Binder edits against a pentatricopeptide-repeat region, considered one mutant at a time

The target is the pentacotripeptide-repeat region of PRORP domain-containing protein from Gossypium.

Target sequence: MLKGLCKTGNTGRAVRFLRLMESRGYEPNIVAYNTILDCLCKNGLLKEALDLFSEVKVKGIRPDIFTYTCLIHGMCFGPAGGGNKAFE

Starting binder sequence: DDDDDDRFRRLLFILIRDFGELILEYLAEQNFDGIERLERALKSARTIEDLEGFYGILVDEVENVDDKVGKLAKIVANSLKEVNKIINSS

Predicted starting complex, target first:
């Protein structure tokens, strides 16, 4: 489900699906967060991705290798074009 | 805007350093013999150029020991080279 929403560029729906999982008593794991983070980064939404990453850390969920590689890649090569645009 | 560039650099430094710490944690679990030198290099890093150096050492030390970590280190090292080109081109 999350991967399909990300492939179609429906990042808002992907985030709402994550929140729906939480509301139904499912605890999102790092794999669910990584899927959303990857989607946000590929769509140039780095501010949103960094906000979500902050949530992962606040919840005590340990980031993994995929978490860091998608954020680093998004910051360096994402559609936002690196640098200044990432923090608009 | 120079303030936005400084924030970007700080956030990137933190992420790259944190990823480096995660990689070293994995290598420690694998009983990698060169771990102390890598730990010192990461702990002493103060700039993105220092982190590029760390990942260069990591590539050289790990490529023939753990193919997965070697590939990840190359990706980060190449990403840092591209960031340095962008920063230095302005």
């Amino acid at each position: 489900m999350l991967k399909g929403l990300c492939k179609t560029g429906n990042t808002g729906r992907a985030v709402r699906f994550l929140r729906l999982m939480e509301s139904r008593g499912y605890e999102p794991n790092i794999v669910a967060y990584n899927t959303i983070l990857d989607c946000l980064c590929k769509n140039g939404l780095l501010k949103e991705a960094l906000d979500l990453f902050s949530e992962v850390k606040v919840k005590g969920i340990r980031p993994d290798i995929f978490t860091y590689t998608c954020l680093i890649h998004g910051m360096c090569f994402g559609p936002a074009g690196g640098g200044n645009k990432a923090f608009e | 805007d120079d303030d936005d560039d400084d924030r970007f650099r700080r956030l990137l430094f933190i992420l790259i350093r944190d990823f480096g710490e995660l990689i070293l944690e994995y290598l420690a679990e694998q009983n990698f013999d060169g771990i102390e030198r890598l730990e010192r290099a990461l702990k002493s890093a103060r700039t993105i150029e220092d982190l590029e150096g760390f990942y260069g050492i990591l590539v050289d030390e790990v490529e023939n020991v753990d193919d997965k970590v070697g590939k990840l280190a190359k990706i980060v090292a190449n990403s840092l080279k591209e960031v340095n080109k962008i920063i230095n081109s302005s």

The structures and binding outcomes described here were all computed from models of the interface, and none has been measured.

The first mutant carried p.Asp18Asn, in the binder's first helix, and was predicted to bind more weakly than the starting design, which remained the best design so far. Asp18 had formed a salt bridge with target Lys57 and packed on target Tyr68. Asparagine is similar in size but uncharged, so loss of the salt bridge probably contributed. The model gave no reliable placement for Asn18, so its new contacts cannot be read.

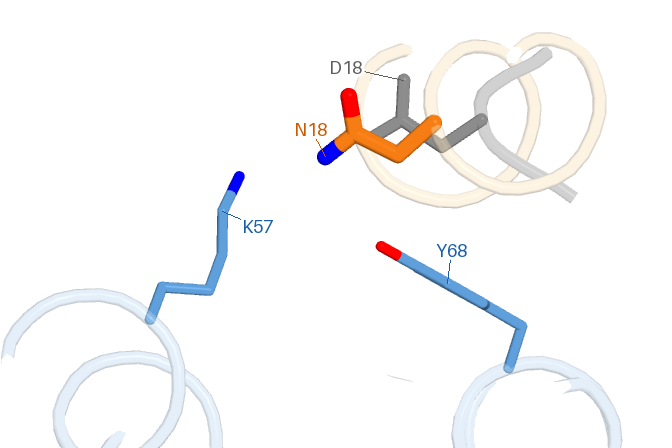
p.Asp18Asn with target residues Lys57 and Tyr68; the old side chain is gray, the new one orange and the target's residues blue. Dashes in these pictures mark polar contacts in a single prediction; the description keeps to bonds found in a majority of the models.

The second mutant carried p.Val83Phe, in the binder's fourth helix. Its predicted binding was level with that of the best design so far, which was kept. Val83 had packed on target Cys76, and Phe83 did the same. The larger aromatic ring reached no additional target residue, which may be why the edit made so little difference.

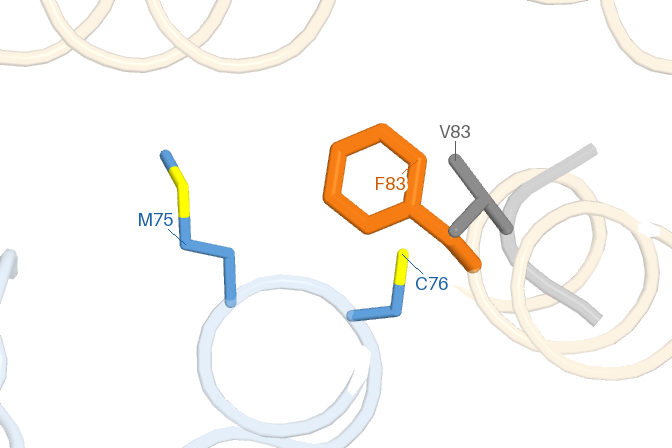
p.Val83Phe beside target residues Met75 and Cys76.

Next came p.Phe19Arg, in the first helix, and this mutant came out behind in the prediction, leaving the best design so far unchanged. Phe19 had sat among target residues Ile65, Tyr68, Thr69 and Ile72. Arginine put a positive charge into these largely nonpolar surroundings, a likely reason for the loss, although its modelled position was too uncertain to show where the side chain went.

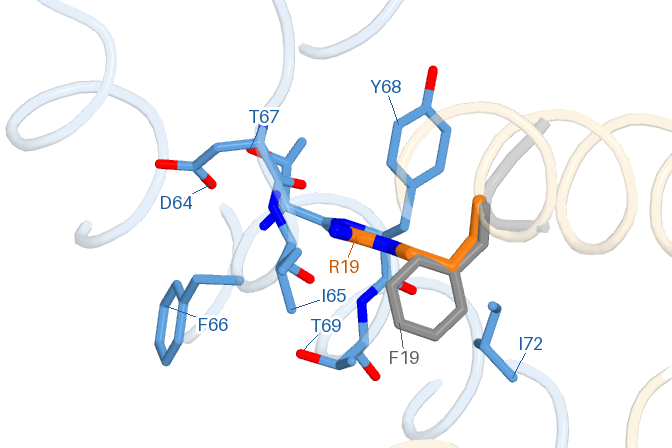
p.Phe19Arg, laid onto the earlier design's pose, near target residues Ile65, Tyr68, Thr69 and Ile72.

Another mutant combined p.Asp18Thr + p.Phe19Tyr. It was expected to be a weaker binder than the best design so far, and neither edit was carried forward. Threonine cannot make the salt bridge that Asp18 made with target Lys57, while tyrosine keeps the aromatic ring of Phe19 but adds a polar hydroxyl. The lost charge may have mattered, but the pair was not separated, and neither new residue was placed with confidence.

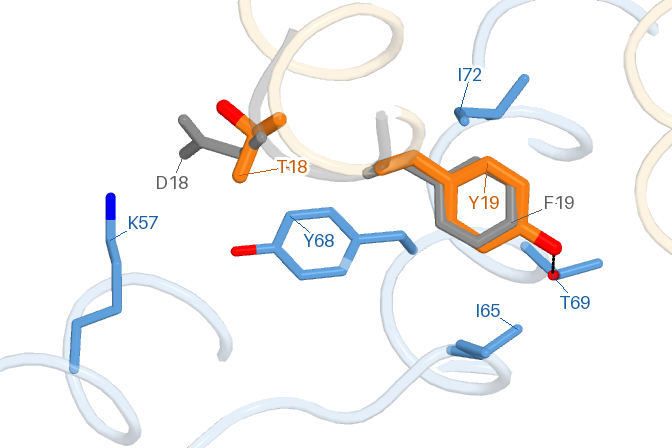
p.Asp18Thr and p.Phe19Tyr with target residues Lys57, Ile65, Tyr68, Thr69 and Ile72.

The mutant with p.Phe8Thr + p.Phe19Thr had a neutral predicted effect, and the best design so far stayed in place. Phe8, near the start of the first helix, had packed on target Met75 and Phe87; Thr8 made only slight contact with target Lys47 and Leu50. Thr19 kept Tyr68 alone of Phe19's four partners. The binder also shifted in the model. Binder Arg7 gained a salt bridge with target Asp51, Leu15 reached Ile72 and Leu72 reached Thr69, while Ile16 lost Ile72 and Ser79 lost Phe77. The new contacts may have offset the packing given up by two smaller, more polar side chains.

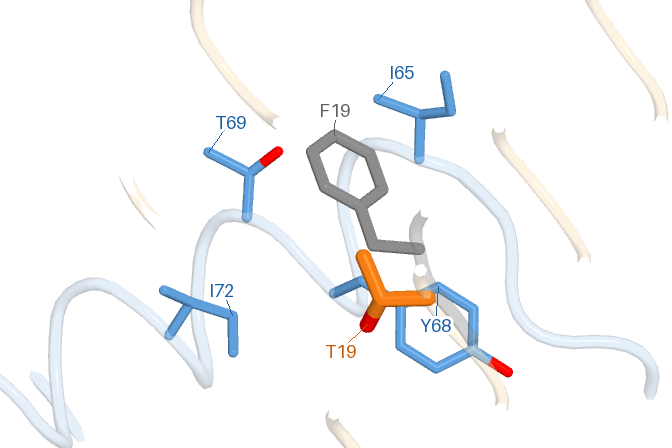
p.Phe19Thr with target residues Ile65, Tyr68, Thr69 and Ile72.

With p.Phe8Pro, the mutant was predicted to bind more weakly, so Phe8 was retained. The aromatic side chain had packed on target Met75 and Phe87. Proline fits poorly within most helices, which may have counted against it here, but the model offered no dependable view of its contacts.

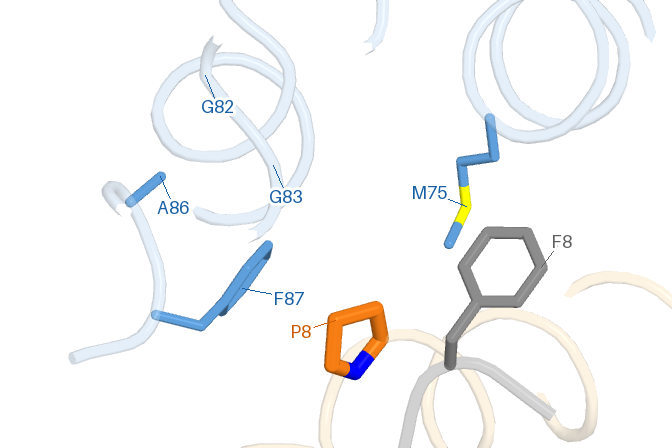
p.Phe8Pro near target residues Met75, Ala86 and Phe87.

The following mutant joined p.Asp4Met + p.Phe8Tyr, and its predicted binding was about the same as that of the best design so far, which was not replaced. Asp4 had made no steady contact with the target, and Met4 only grazed Lys47. Tyr8 left Met75 and Phe87 and packed instead on target Leu46, Lys47 and Leu50. One set of packing contacts was exchanged for another, which may account for the level result.

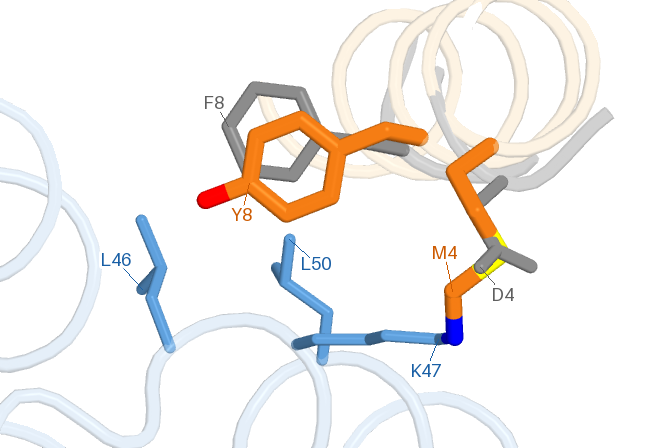
p.Asp4Met and p.Phe8Tyr near target residues Leu46, Lys47 and Leu50, with the old binder laid onto the new pose.

In the mutant bearing p.Phe19Gly + p.Glu25Arg, predicted binding neither rose nor fell appreciably, and the best design so far was kept. Gly19, without a side chain beyond hydrogen, retained only a faint contact with target Tyr68. Glu25 had formed a salt bridge with target Arg62, which arginine, carrying the same charge as that partner, could not do. Elsewhere, binder Asp4 gained packing on Phe87, Ile23 on Ile65 and Leu72 on Thr69. These gains may have balanced the losses.

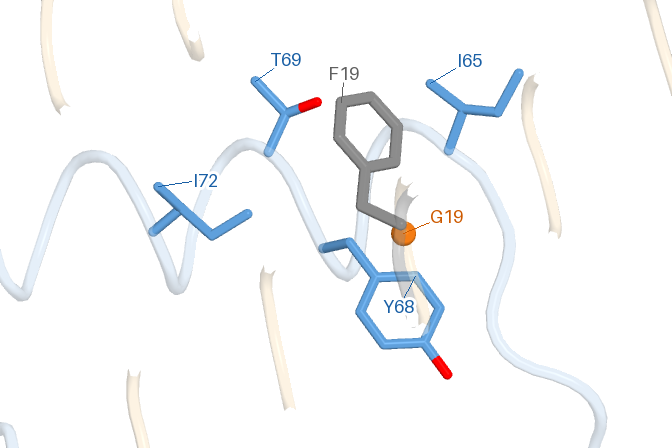
p.Phe19Gly with target residues Ile65, Tyr68, Thr69 and Ile72.

The edit p.Asp1Glu, in the loop before the first helix, gave a mutant with predicted binding equivalent to that of the best design so far, which again stood. Neither Asp1 nor Glu1 made a steady target contact. The two share a negative charge and differ little in size, consistent with the small effect. Binder Ser79 did lose its packing on target Phe77 in this model.

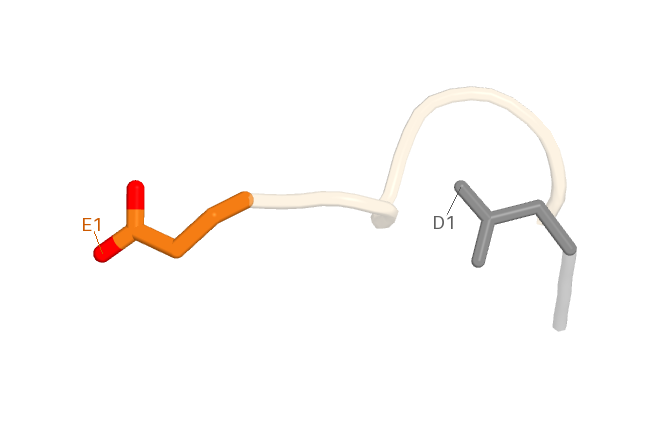
p.Asp1Glu, with the old binder laid onto the new pose and no target residue close enough to be drawn.

The mutant with p.Phe19Ala was predicted to bind more tightly and became the best design so far, carrying Ala19 forward. Alanine kept packing on target Tyr68 but gave up Phe19's contacts with Ile65, Thr69 and Ile72, and binder Ser79 lost Phe77. The contacts do not explain the improvement, since the list only became shorter.

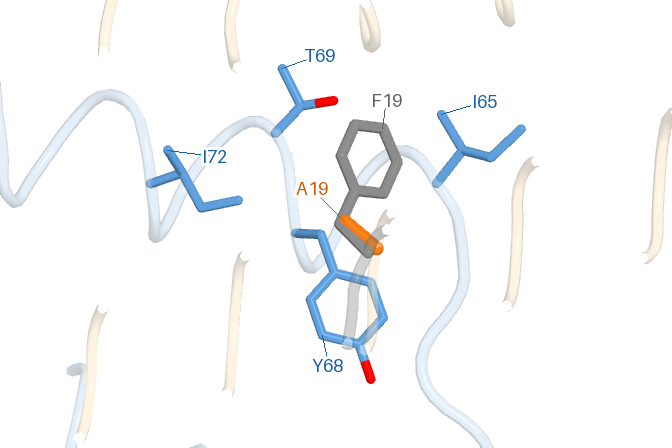
p.Phe19Ala with target residues Ile65, Tyr68, Thr69 and Ile72.

From that design, a mutant was made with p.Leu11Phe + p.Ala19Val. Its predicted binding was far weaker, and both edits were dropped. Leu11, in the first helix, had packed on target Leu50, while Ala19 had packed on target Tyr68. Both replacements are nonpolar but bulkier, so crowding is a possible cause. With neither residue placed reliably, the blame cannot be divided between them.

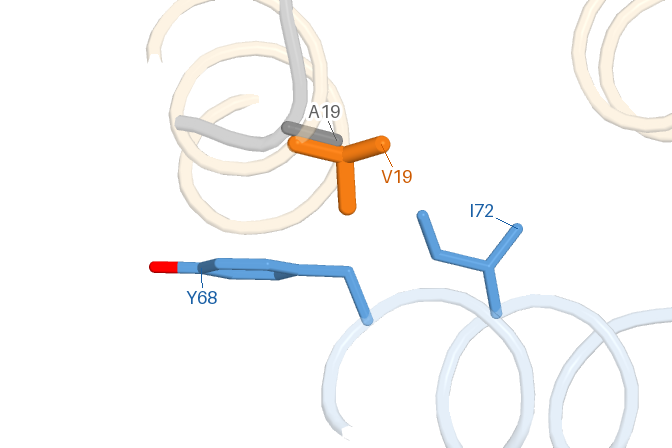
p.Ala19Val, laid onto the earlier design's pose, near target residues Tyr68 and Ile72.

Then p.Leu11Val + p.Leu15Tyr were introduced together, and this mutant fell far behind in the prediction; the best design so far kept both leucines. Leu11 had packed on target Leu50, and Leu15 on target Phe53, Tyr68, Leu71 and Ile72. Valine is smaller than leucine, and tyrosine is larger and more polar, so both changes may have upset the nonpolar packing. The modelled pose was too unsure to show which did more harm.

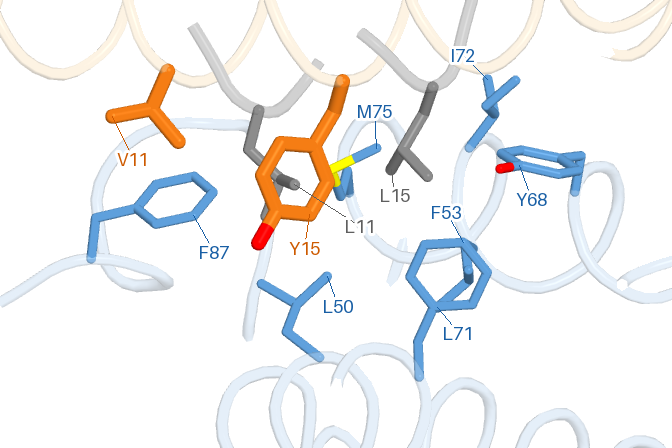
p.Leu11Val and p.Leu15Tyr near target residues Leu50, Phe53, Tyr68, Leu71 and Ile72.

The edit p.Asp4His yielded a mutant whose predicted effect was close to nil, and Asp4 was kept in the best design so far. In this background Asp4 had packed on target Phe87, a contact His4 did not hold. Binder Val83 gained packing on target Cys76, which may have made up for it.

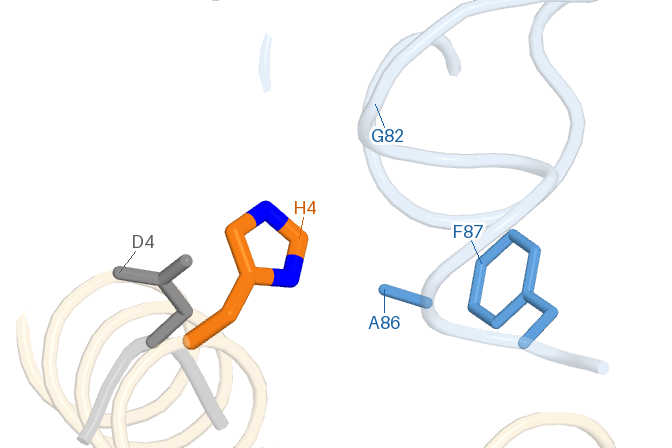
p.Asp4His near target residues Ala86 and Phe87.

A mutant with p.Asp18Asn + p.Glu82Arg came out ahead in the prediction, and both edits passed into the best design so far. Before this change, Asp18 packed on target Tyr68 without its earlier salt bridge to Lys57, and Asn18 preserved that packing. In the fourth helix, Glu82 had packed on target Phe77; Arg82 kept this contact, added packing on Cys76 and formed a hydrogen bond to the backbone of Cys76. Binder Leu12 also reached Ile72, Ile23 reached Ile65 and Ile75 reached His73. The added contacts at position 82 may have helped, but the two edits were not tested apart in this background.

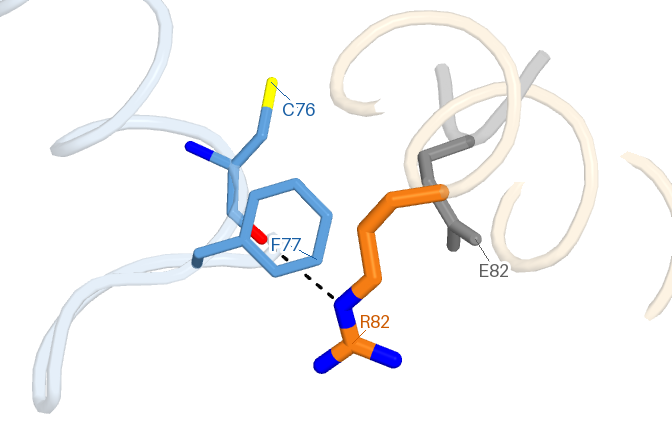
p.Glu82Arg with target residues Cys76 and Phe77.

The next mutant paired p.Ile16Thr + p.Ser79Asp. It was expected to be a stronger binder than the best design so far and took its place. In the first helix, Ile16 had packed on target Ile72, which Thr16 touched only lightly. In the fourth helix, Ser79 had packed on target Cys76 and Phe77; Asp79 kept Cys76, lost Phe77, and gained both packing on His73 and a hydrogen bond to it. Binder Leu72 gained Phe66 and Val76 gained Thr69, whereas Asp5 lost a hydrogen bond to Asn84, Ile75 lost Thr69 and Arg82 lost its packing on Cys76. The new polar contact with His73 may have contributed, though the edits were not separated.

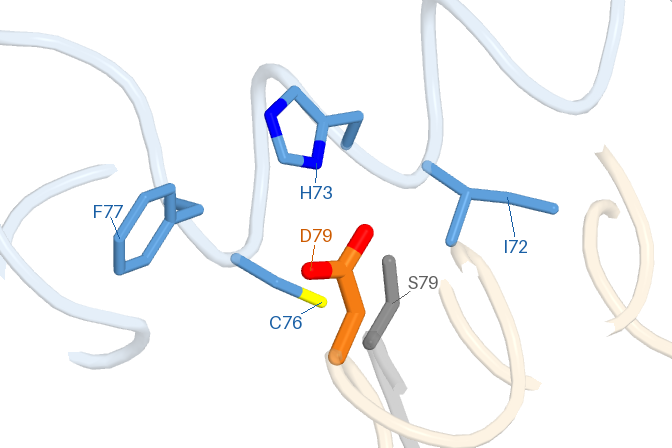
p.Ser79Asp with target residues Ile72, His73, Cys76 and Phe77.

A further mutant combined p.Phe8Met + p.Leu51Met, and its predicted binding was stronger, so both methionines were carried into the best design so far. Met8 kept Phe8's packing on target Met75 and Phe87 and added Ala86. Position 51, in the third helix, made no steady target contact before or after the edit. Binder Arg9, Leu12 and Val83 all gained packing on Phe87. Methionine's nonpolar side chain appears to suit this patch, although a contribution from position 51 cannot be excluded.

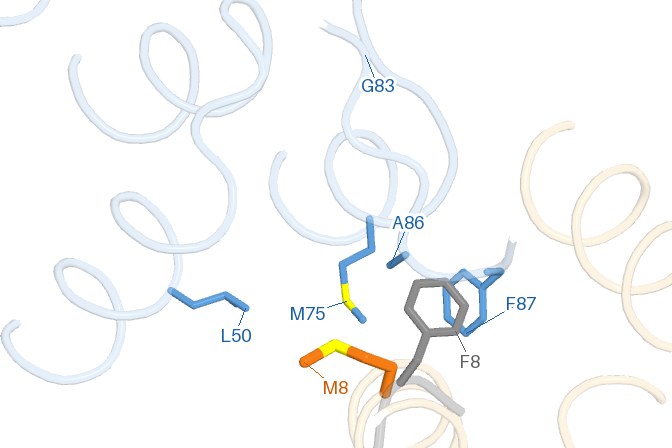
p.Phe8Met near target residues Leu50, Met75, Ala86 and Phe87.

This last mutant was the best overall, with predicted binding far stronger than that of the starting design and a confidently modelled interface.

Final binder sequence: DDDDDDRMRRLLFILTRNAGELILEYLAEQNFDGIERLERALKSARTIEDMEGFYGILVDEVENVDDKVGKLAKIVANDLKRVNKIINSS

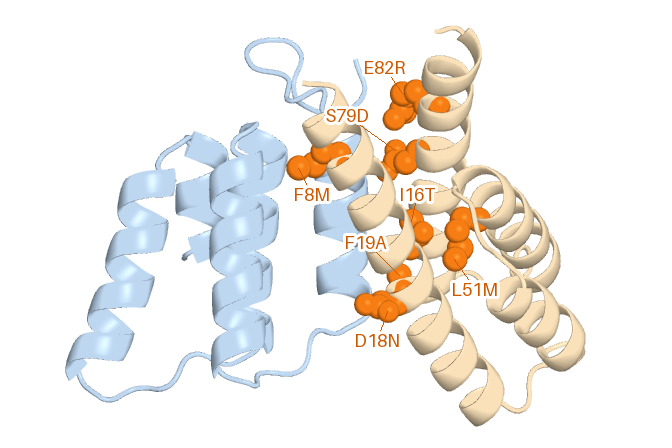
The whole final complex, with the target in pale blue, the binder in pale orange and the side chains that differ from the start as orange spheres.

For this target, the predictions favor a binder whose first helix presents a mostly nonpolar face. In the final model, Met8, Leu11 and Leu12 gathered around target Met75, with Met8 and Leu12 also packing on Phe87, while Leu15 met Phe53, Tyr68 and Ile72. Leucine is the safer choice at positions 11 and 15: the pairs that altered them were predicted to be far weaker, though no edit there was tried alone. Position 8 accepted methionine in a favorable pair, whereas proline, tested alone, was unfavorable. Leu22, Ile23, Leu72, Ile75 and Val76 completed much of the nonpolar contact, but they were never varied, so their exact preferences remain unknown.

Position 19 favored small, nonpolar alanine, the only improvement here that came from a single edit. Arginine there is best avoided; glycine and threonine brought no gain in their pairs, and the pairs containing tyrosine or valine did worse. Position 18 depended on its surroundings: asparagine was unfavorable alone in the starting design, where aspartate paired with target Lys57, but was accepted later alongside Arg82.

On the fourth helix, the predictions favor polar side chains at two places, Asp79 beside target His73 and Arg82 beside target Phe77. Each arrived with another edit, so its own share is unproven, and Arg82's hydrogen bond to Cys76 was absent from the final model. Val83 can stay nonpolar, as a larger ring there brought no predicted benefit. Above all, the predictions advise against disturbing the leucines of the first helix or placing a charged side chain at position 19.